# Reading a Nanobody Interface on PemK, One Mutant at a Time

The target is the growth inhibitor PemK from Rhizobiaceae.

Target sequence: MIRIERGSIYTVTAKGAYTGKPRPAIVLQTADLRLESIIVLPLTTDSVEESIVRVGIPPSASNGLRILSYAMCDKISTVPVANLKEKIGRIDDLELKKIEAALLTVLGFSD

Starting design, a nanobody numbered sequentially along its chain: QVQLQESGGGLVQAGGSLRLSCAASGTIFSIYQMGWYRQAPGKEREFVATITSGGGAGYADSVKGRFTISRDNAKNTVYLQMNSLKPEDTAVYYCAVVKEAAYPKSDTYDYWGQGTQVTVSS

All structures and binding outcomes here are computed by a structure prediction model; none has been measured in a laboratory.

## 1. D107E and D110S

Q: This mutant changes two acidic residues in the binder's CDR3. D107 and D110 each form a salt bridge with the target's R66. D107E keeps the negative charge on a longer side chain, while D110S replaces the charge with a small polar group. What happens to predicted binding?

A: Predicted binding is far weaker, and the starting design remains the working design. The model finds no dependable placement for the mutant, so its new contacts cannot be read. A likely reason is the lost charge at 110, since serine cannot form a salt bridge with R66, but the two mutations are not separated.

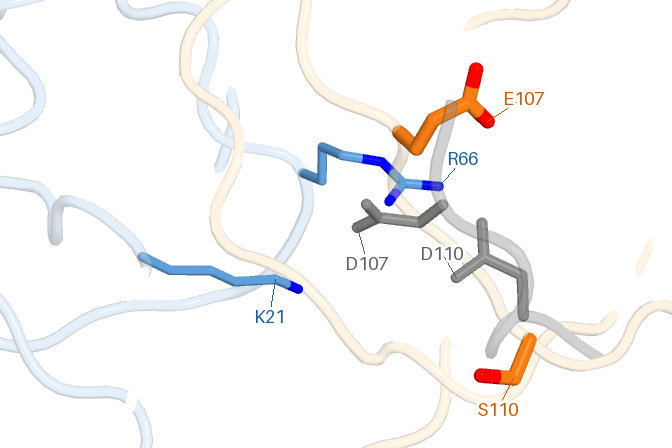
Close-up of D107E and D110S laid onto the earlier design's pose, with the old side chains in gray, the new ones in orange and target residues K21 and R66 in blue. In every panel, a dashed line is a polar contact in that particular model; the text goes by what most predictions agree on, which may be fewer bonds.

## 2. K99G and A102L

Q: Both mutations fall in CDR3. K99 only grazes the target's I67, and K99G removes its side chain altogether. A102 rests against the target's P24, and A102L offers that proline a larger hydrophobic group. Does the exchange pay off?

A: By the model, this mutant is far less likely to bind, so the working design is unchanged. No reliable pose emerges, and the contacts cannot say which mutation does the harm. Glycine may loosen the CDR3 loop, because it is the most flexible residue.

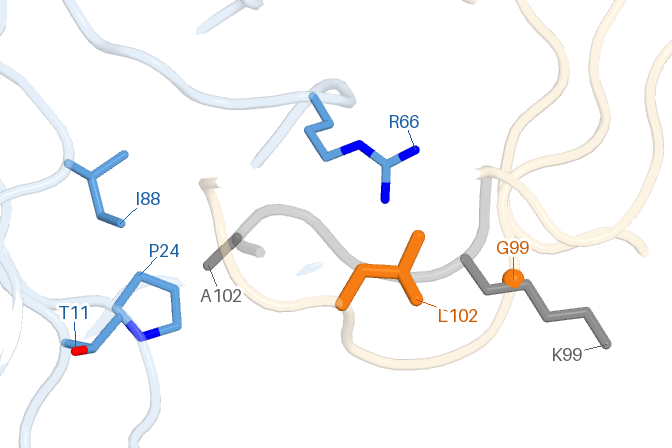
Close-up of A102L and K99G laid onto the earlier design's pose, with target residues T11, P24, R66 and I88.

## 3. S53D and Y109A

Q: S53, in CDR2, lightly meets the target's V48; S53D puts a negative charge there. Y109, in CDR3, comes near the target's K21 without much contact; Y109A trims its aromatic ring to a methyl group. How does the pair fare?

A: The pair is predicted to bind far worse, and neither mutation is kept. The model cannot place this mutant with any certainty. One plausible problem is charge: the target's E49 sits beside V48, and a second acid nearby would tend to repel it. The part played by Y109A remains unknown.

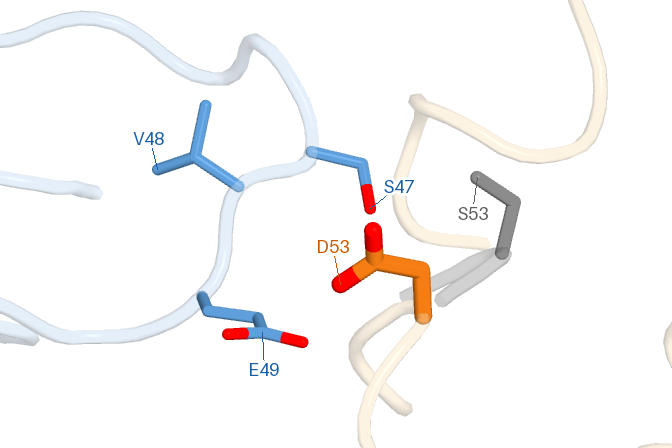
Close-up of S53D, with target residues S47, V48 and E49.

## 4. A101D

Q: A101 lies in CDR3, where its backbone hydrogen-bonds with the backbone of the target's R66. A101D leaves the backbone in place but adds a charged side chain. Can the loop accommodate it?

A: Predicted affinity decreases, and A101 stays in the working design. The new pose is too uncertain to show what D101 touches. Attraction between aspartate and R66 might have been expected to help, so charge alone does not explain the result. The larger side chain may disturb the backbone pairing.

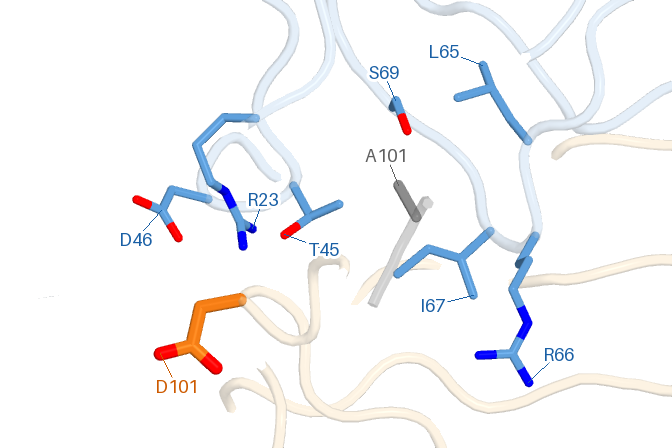
Close-up of A101D laid onto the earlier design's pose, with target residues R23, T45, D46, L65, R66, I67 and S69.

## 5. T52I and G54R

Q: In CDR2, the side chain of T52 hydrogen-bonds to the backbone of the target's V48 and also rests against that residue. Nearby G54 makes only slight contact with V48. T52I swaps a hydroxyl for a purely hydrophobic side chain, and G54R adds a long, positively charged one. Is this a better CDR2?

A: The model predicts weaker binding, and both original residues stay. Again there is no trustworthy pose to inspect. Isoleucine cannot make threonine's side-chain hydrogen bond, which may contribute, though G54R could equally be responsible.

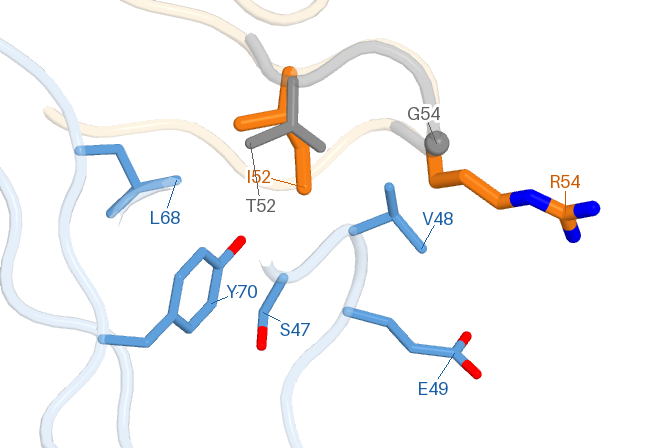
Close-up of T52I and G54R, with target residues S47, V48, E49, L68 and Y70.

## 6. T50A

Q: T50 in CDR2 sits against the target's L68. T50A shortens the side chain and removes its hydroxyl. What does the smaller residue do to the interface?

A: Predicted binding is far stronger, and T50A joins the working design. A50 now makes only light contact with L68. Elsewhere, the binder's F47 gains contact with the target's P58, and S53 gains a hydrogen bond with S47. T52 loses its contacts with V48, however, and G56 loses its backbone pairing there. This mixed exchange does not account for so large a gain; a smaller, less polar residue may simply suit the space facing L68.

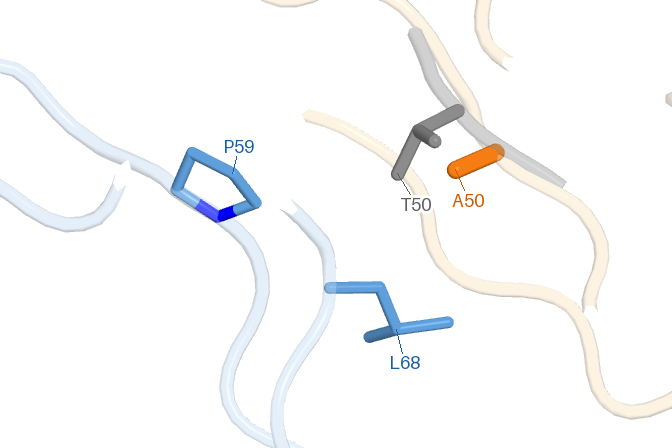
Close-up of T50A, with target residues P59 and L68.

## 7. S53E and G56I

Q: Two CDR2 positions change in the working design, which now carries A50. S53 hydrogen-bonds with the target's S47, and S53E replaces it with a longer, acidic residue. G56 lightly meets the target's V48, E49, L68 and Y70, and G56I gives it a bulky hydrophobic side chain. Do these additions help?

A: They are predicted to impair binding, so neither is carried forward. E53 has no lasting target contact, while I56 reaches the target's E50 and Y70. The binder shifts: Y109 gains contact with I67, but V98 loses R66, and E100 loses its salt bridges with K21 and R23. An acid at 53 may be poorly suited to a region containing E49 and E50, although the bulk at 56 may also matter.

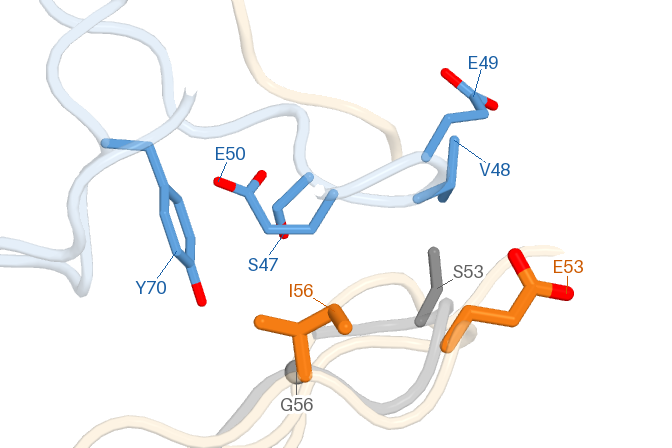
Close-up of G56I and S53E, with target residues S47, V48, E49, E50 and Y70.

## 8. S53R and Y103K

Q: S53 again starts from its hydrogen bond with the target's S47; S53R makes the position large and positively charged. In CDR3, Y103 lies against the target's K21 and P22, its side chain hydrogen-bonds to the backbone of P22, and its own backbone hydrogen-bonds to R66. Y103K trades that aromatic ring for a flexible, charged chain. Which way does the prediction move?

A: This mutant is more likely to bind, by the model, and both mutations enter the working design. The contacts offer little explanation. R53 holds no steady target contact, K103 only skims R66, and E100 loses its salt bridge with R23. T52 does regain its side-chain hydrogen bond to the backbone of V48. A positive charge at 53 may suit the nearby acidic residues, but the mutations' separate effects are unresolved here.

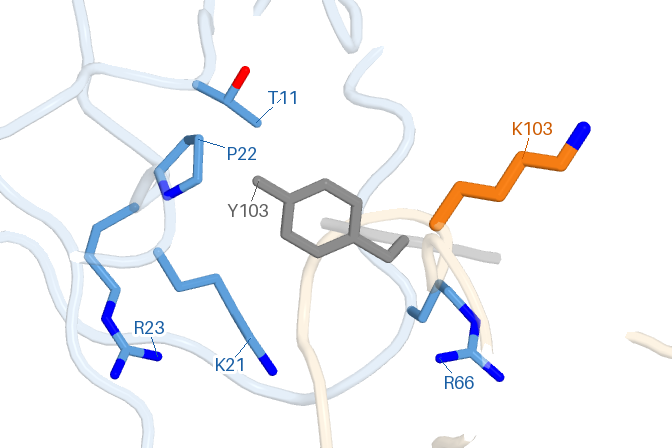
Close-up of Y103K, with target residues T11, K21, P22, R23 and R66.

## 9. A101D

Q: A101D returns, now in a working design with A50, R53 and K103. As before, A101 pairs backbone to backbone with the target's R66. Does the changed setting make room for aspartate?

A: The mutant is predicted to bind worse, and A101 is retained. D101 keeps no stable contact with the target, and neighboring A102 loses its contact with I88. The loss of the R66 pairing fits the idea that a larger, charged side chain disturbs this stretch of CDR3.

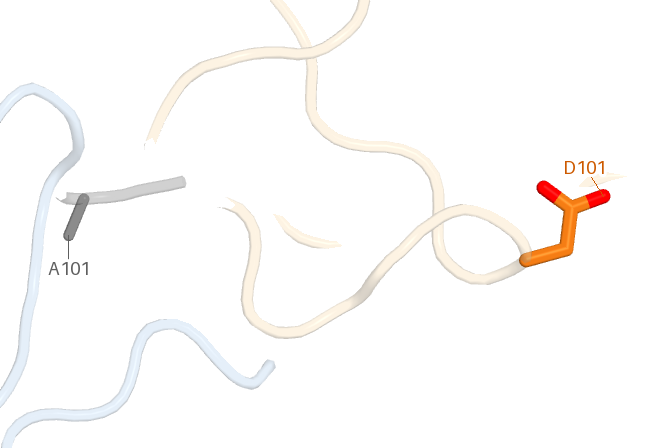
Close-up of A101D, with the old binder laid onto the new pose and no target residue close enough to be drawn.

## 10. G55P and K103Y

Q: G55, in CDR2, slightly touches the target's V48; G55P installs a rigid, hydrophobic residue. K103Y restores the starting tyrosine where K103 now only grazes R66. Are fuller contacts worth more?

A: Predicted affinity decreases greatly, and the working design keeps G55 and K103. P55 does settle against V48, and Y103 reaches P24, R66 and I88, while Y32 gains contact with D46. Yet the whole pose shifts: Q33 loses I67, V98 loses R66, and T52 loses its hydrogen bond to V48. The new local contacts may cost more elsewhere than they supply, but the two mutations cannot be judged separately.

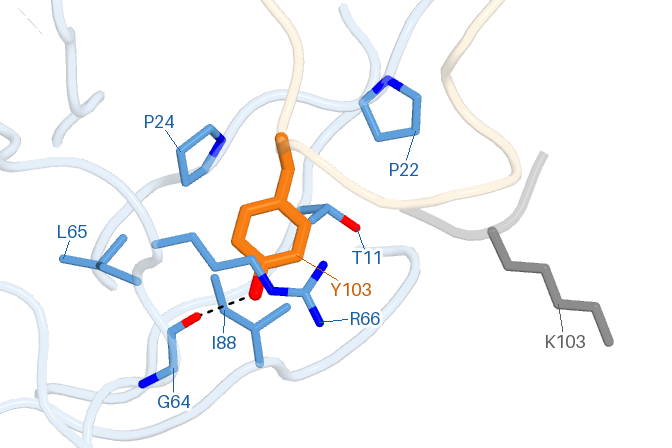
Close-up of K103Y, with the old binder laid onto the new pose and target residues T11, P22, P24, G64, L65, R66 and I88.

## 11. V98D

Q: V98 in CDR3 lies against the target's R66 and I67. V98D replaces a compact hydrophobic side chain with a negatively charged one. Could the attraction to R66 make up for the loss of hydrophobic surface?

A: Apparently not: predicted binding is far weaker, and V98 stays. D98 still meets I67 but not R66, and the pose moves. S106 gains a backbone hydrogen bond to R66 and Y109 reaches I67, while E100 loses its K21 salt bridge and its backbone bond to R66. A101 loses its backbone pairing as well. The probable reason is that a charged group is a poor partner for hydrophobic I67.

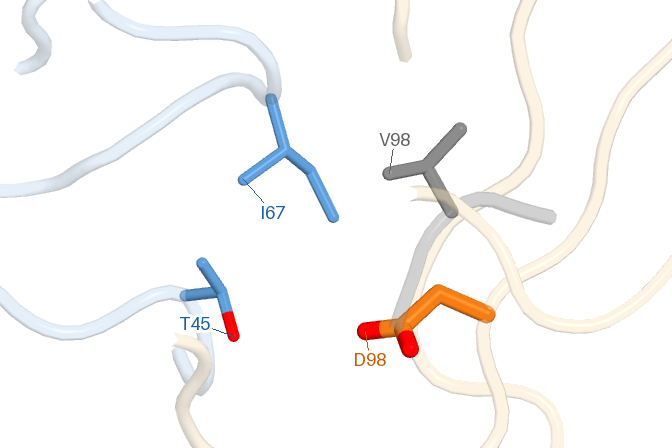
Close-up of V98D, with the old binder laid onto the new pose and target residues T45 and I67.

## 12. K103Y and P104K

Q: Two neighboring CDR3 residues change. K103 skims the target's R66, and P104 has no steady target contact. K103Y brings back an aromatic ring, while P104K replaces a rigid residue with a flexible, positive one. What does the loop do with them?

A: The model predicts far worse binding, and neither mutation is adopted. Y103 lies against T11, P24 and I88 and gains a side-chain hydrogen bond to the backbone of P22. K104 forms a salt bridge with E86 and a backbone hydrogen bond to R66. But the pose shifts, V98 loses R66, and both E100 and A101 lose their backbone bonds there. The new contacts may come at the expense of that established CDR3 arrangement.

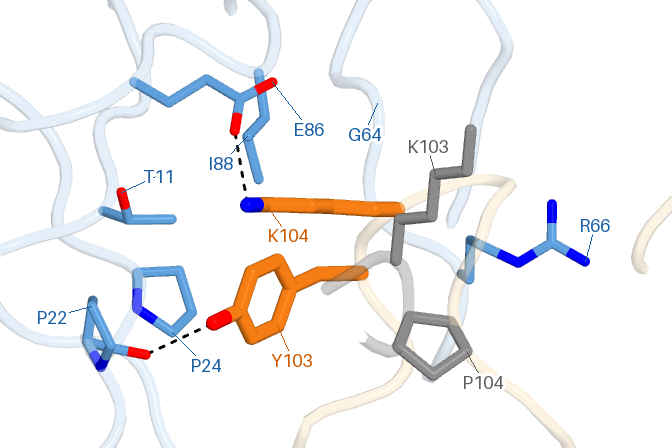
Close-up of K103Y and P104K, with the old binder laid onto the new pose and target residues T11, P22, P24, G64, R66, E86 and I88.

## 13. K105H

Q: K105, also in CDR3, passes close to the target's E86 with little contact. K105H gives a shorter, aromatic side chain that is often uncharged. Does the position care?

A: Predicted binding is essentially unchanged, and K105 stays. H105 makes no lasting contact with the target. Since lysine contributes little contact to begin with, its replacement may have little to disrupt.

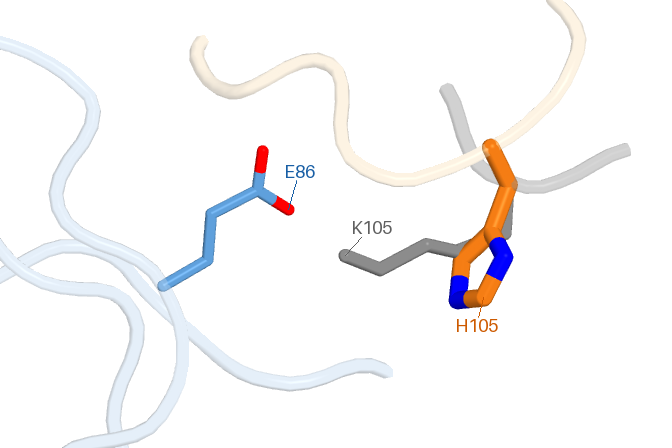
Close-up of K105H, with target residue E86.

## 14. G55P and A102I

Q: G55 lightly meets the target's V48, and G55P makes this part of CDR2 more rigid. A102 rests against the target's I88, and A102I enlarges the hydrophobic side chain in CDR3. How does this combination perform?

A: It is predicted to improve binding, and both mutations join the working design. P55 lies against E49, while I102 reaches T11, P22 and P24. T52 gains contact with V48, although A50 gives up its contact with L68. Isoleucine's larger hydrophobic surface plausibly suits the two prolines, but the share owed to each mutation is unknown.

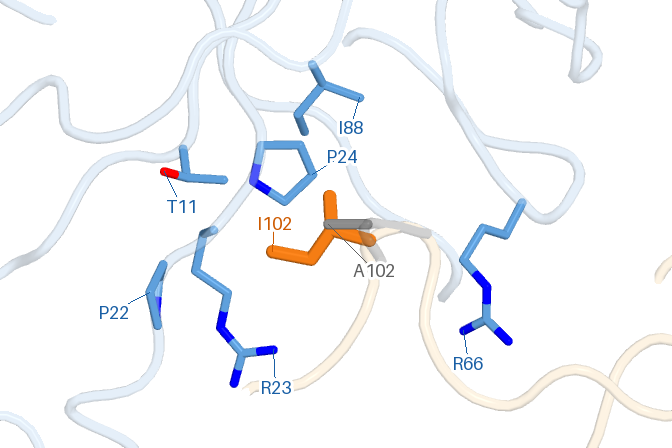
Close-up of A102I, with target residues T11, P22, R23, P24, R66 and I88.

## 15. K103Y and P104K

Q: This pair returns beside P55 and I102. K103 and P104 both make only slight contact with the target's R66. Does the tyrosine–lysine pair suit the new surroundings?

A: Predicted affinity is far lower, so K103 and P104 remain. Y103 brushes P22 and P24, and K104 finds no steady partner. The pose shifts again: A50 regains L68 and Y109 gains I67, but Q33 loses I67, T52 loses its contact with V48, and V98 loses R66. Tyrosine's bulk may be hard to fit here, though this pair cannot prove it.

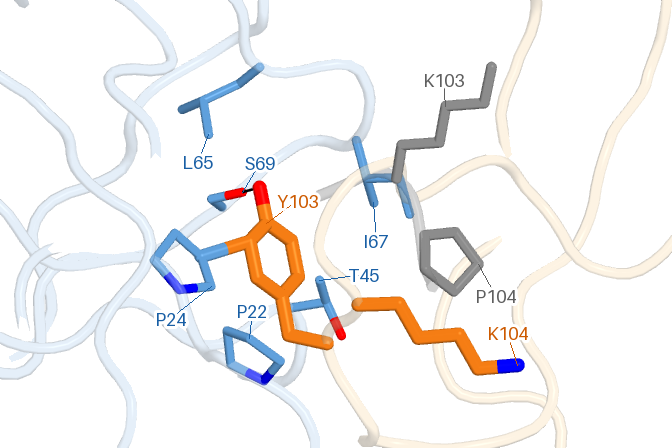
Close-up of K103Y and P104K, with the old binder laid onto the new pose and target residues P22, P24, T45, L65, I67 and S69.

## 16. K103Y and K105S

Q: K103 still skims the target's R66, while K105 has no steady target contact. K103Y adds an aromatic ring, and K105S substitutes a small, uncharged residue. What follows?

A: The mutant is far less likely to bind, by the model, and is set aside. Y103 lands against T44, and S105 lightly meets P24. In the shifted pose, R53 forms a salt bridge with D46, Q33's side chain hydrogen-bonds to the backbone of T45, and A50 meets L68. Against those gains, Q33 loses I67 and T52 loses both its hydrogen bond and its contact with V48. The bulky ring may again displace the binder, but K105S changes alongside it.

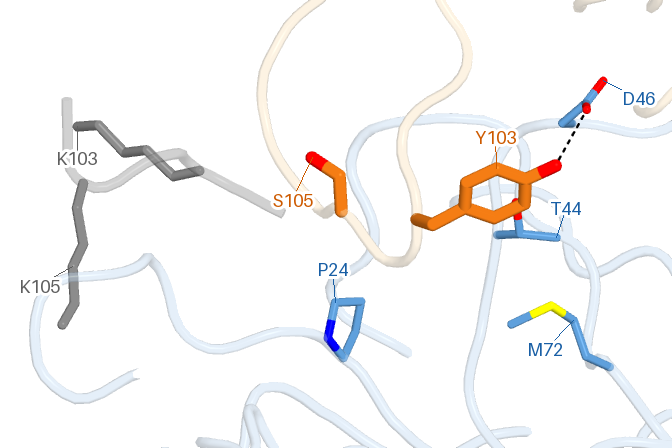
Close-up of K103Y and K105S, with the old binder laid onto the new pose and target residues P24, T44, D46 and M72.

## 17. K103Y

Q: Now K103Y stands alone. K103 makes only slight contact with the target's R66, and tyrosine offers a large aromatic surface instead. What does this single mutation do?

A: It is predicted to bind far worse, so lysine stays. Y103 lies against K21, and A50 gains L68. In return, T52 loses contact with V48, I102 loses P22, and E100 loses its backbone hydrogen bond to R66. The binder's K64 also comes near the target's K98, a pairing of like charges. In this setting, tyrosine is enough to cause the large loss; its bulk may disturb neighboring contacts.

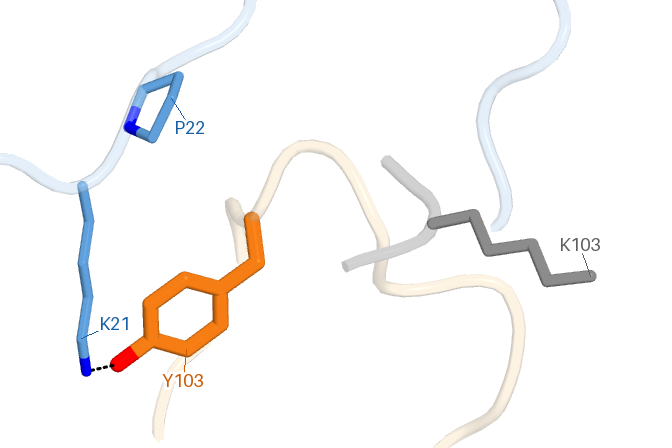
Close-up of K103Y, with the old binder laid onto the new pose and target residues K21 and P22.

## 18. P104K

Q: P104K is also tested alone. P104 makes faint contact with the target's R66, and lysine brings length, flexibility and positive charge. Does it alter the prediction?

A: Hardly: predicted binding is about the same, and P104 is kept. K104 comes near K21 and P22 without forming a substantial contact. That slight involvement may explain why the position tolerates such different residues.

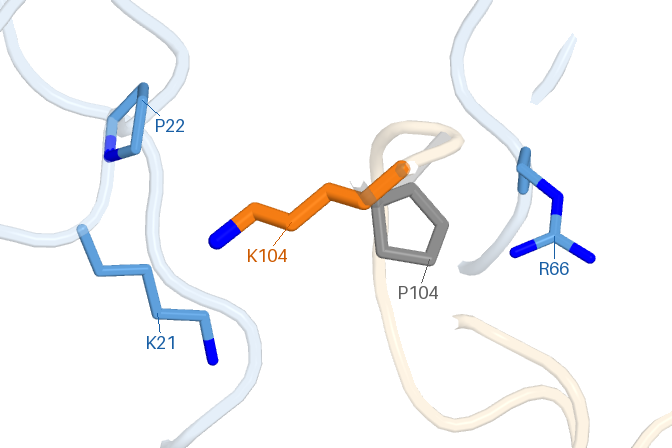
Close-up of P104K, with target residues K21, P22 and R66.

## The final design

The best design overall carries T50A, S53R, G55P, A102I and Y103K, and its predicted binding is far stronger than that of the starting design.

Final sequence: QVQLQESGGGLVQAGGSLRLSCAASGTIFSIYQMGWYRQAPGKEREFVAAITRGPGAGYADSVKGRFTISRDNAKNTVYLQMNSLKPEDTAVYYCAVVKEAIKPKSDTYDYWGQGTQVTVSS

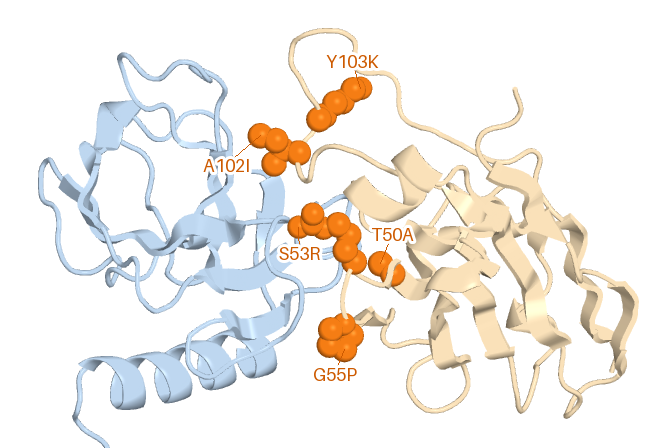
The whole final complex, with the target in pale blue, the binder in pale orange and the side chains that differ from the start as orange spheres.

## What this target wants from a binder

The predictions favor a binder that meets two neighboring stretches of PemK. In the final model, CDR2 addresses V48 and E49. T52 supplies a side-chain hydrogen bond to V48's backbone, G56 pairs with it through the backbone, and P55 lies against E49. A small residue at 50 is strongly favored over threonine. At 53, the acidic mutants fare worse and the arginine mutant better, which hints at a preference for positive charge, but each was tested with a partner.

CDR3 centers on R66. D110 forms a salt bridge with it, while E100 and A101 use backbone hydrogen bonds. Keeping an acid at 110 is sensible, though its loss was never tested alone. Position 101 favors small alanine over aspartate in both settings tried. Position 98 wants a hydrophobic residue against I67 and R66, and aspartate there is strongly disfavored. Nearby, Q33 meets I67 and L68, and its side chain hydrogen-bonds to L68's backbone; it was never mutated.

At 102, isoleucine reaches T11, P22 and P24 in a favorable pair, whereas leucine appears in an unfavorable one, so size alone is not a safe rule. At 103, lysine is clearly preferred to tyrosine in the later design, even though its own contacts are slight. Positions 104 and 105 tolerate the single changes tried.

The broader lesson is to avoid judging a mutation by its new contacts alone. Several mutants gain contacts locally yet lose the arrangement around V48, I67 and R66, and the predictions favor preserving that arrangement.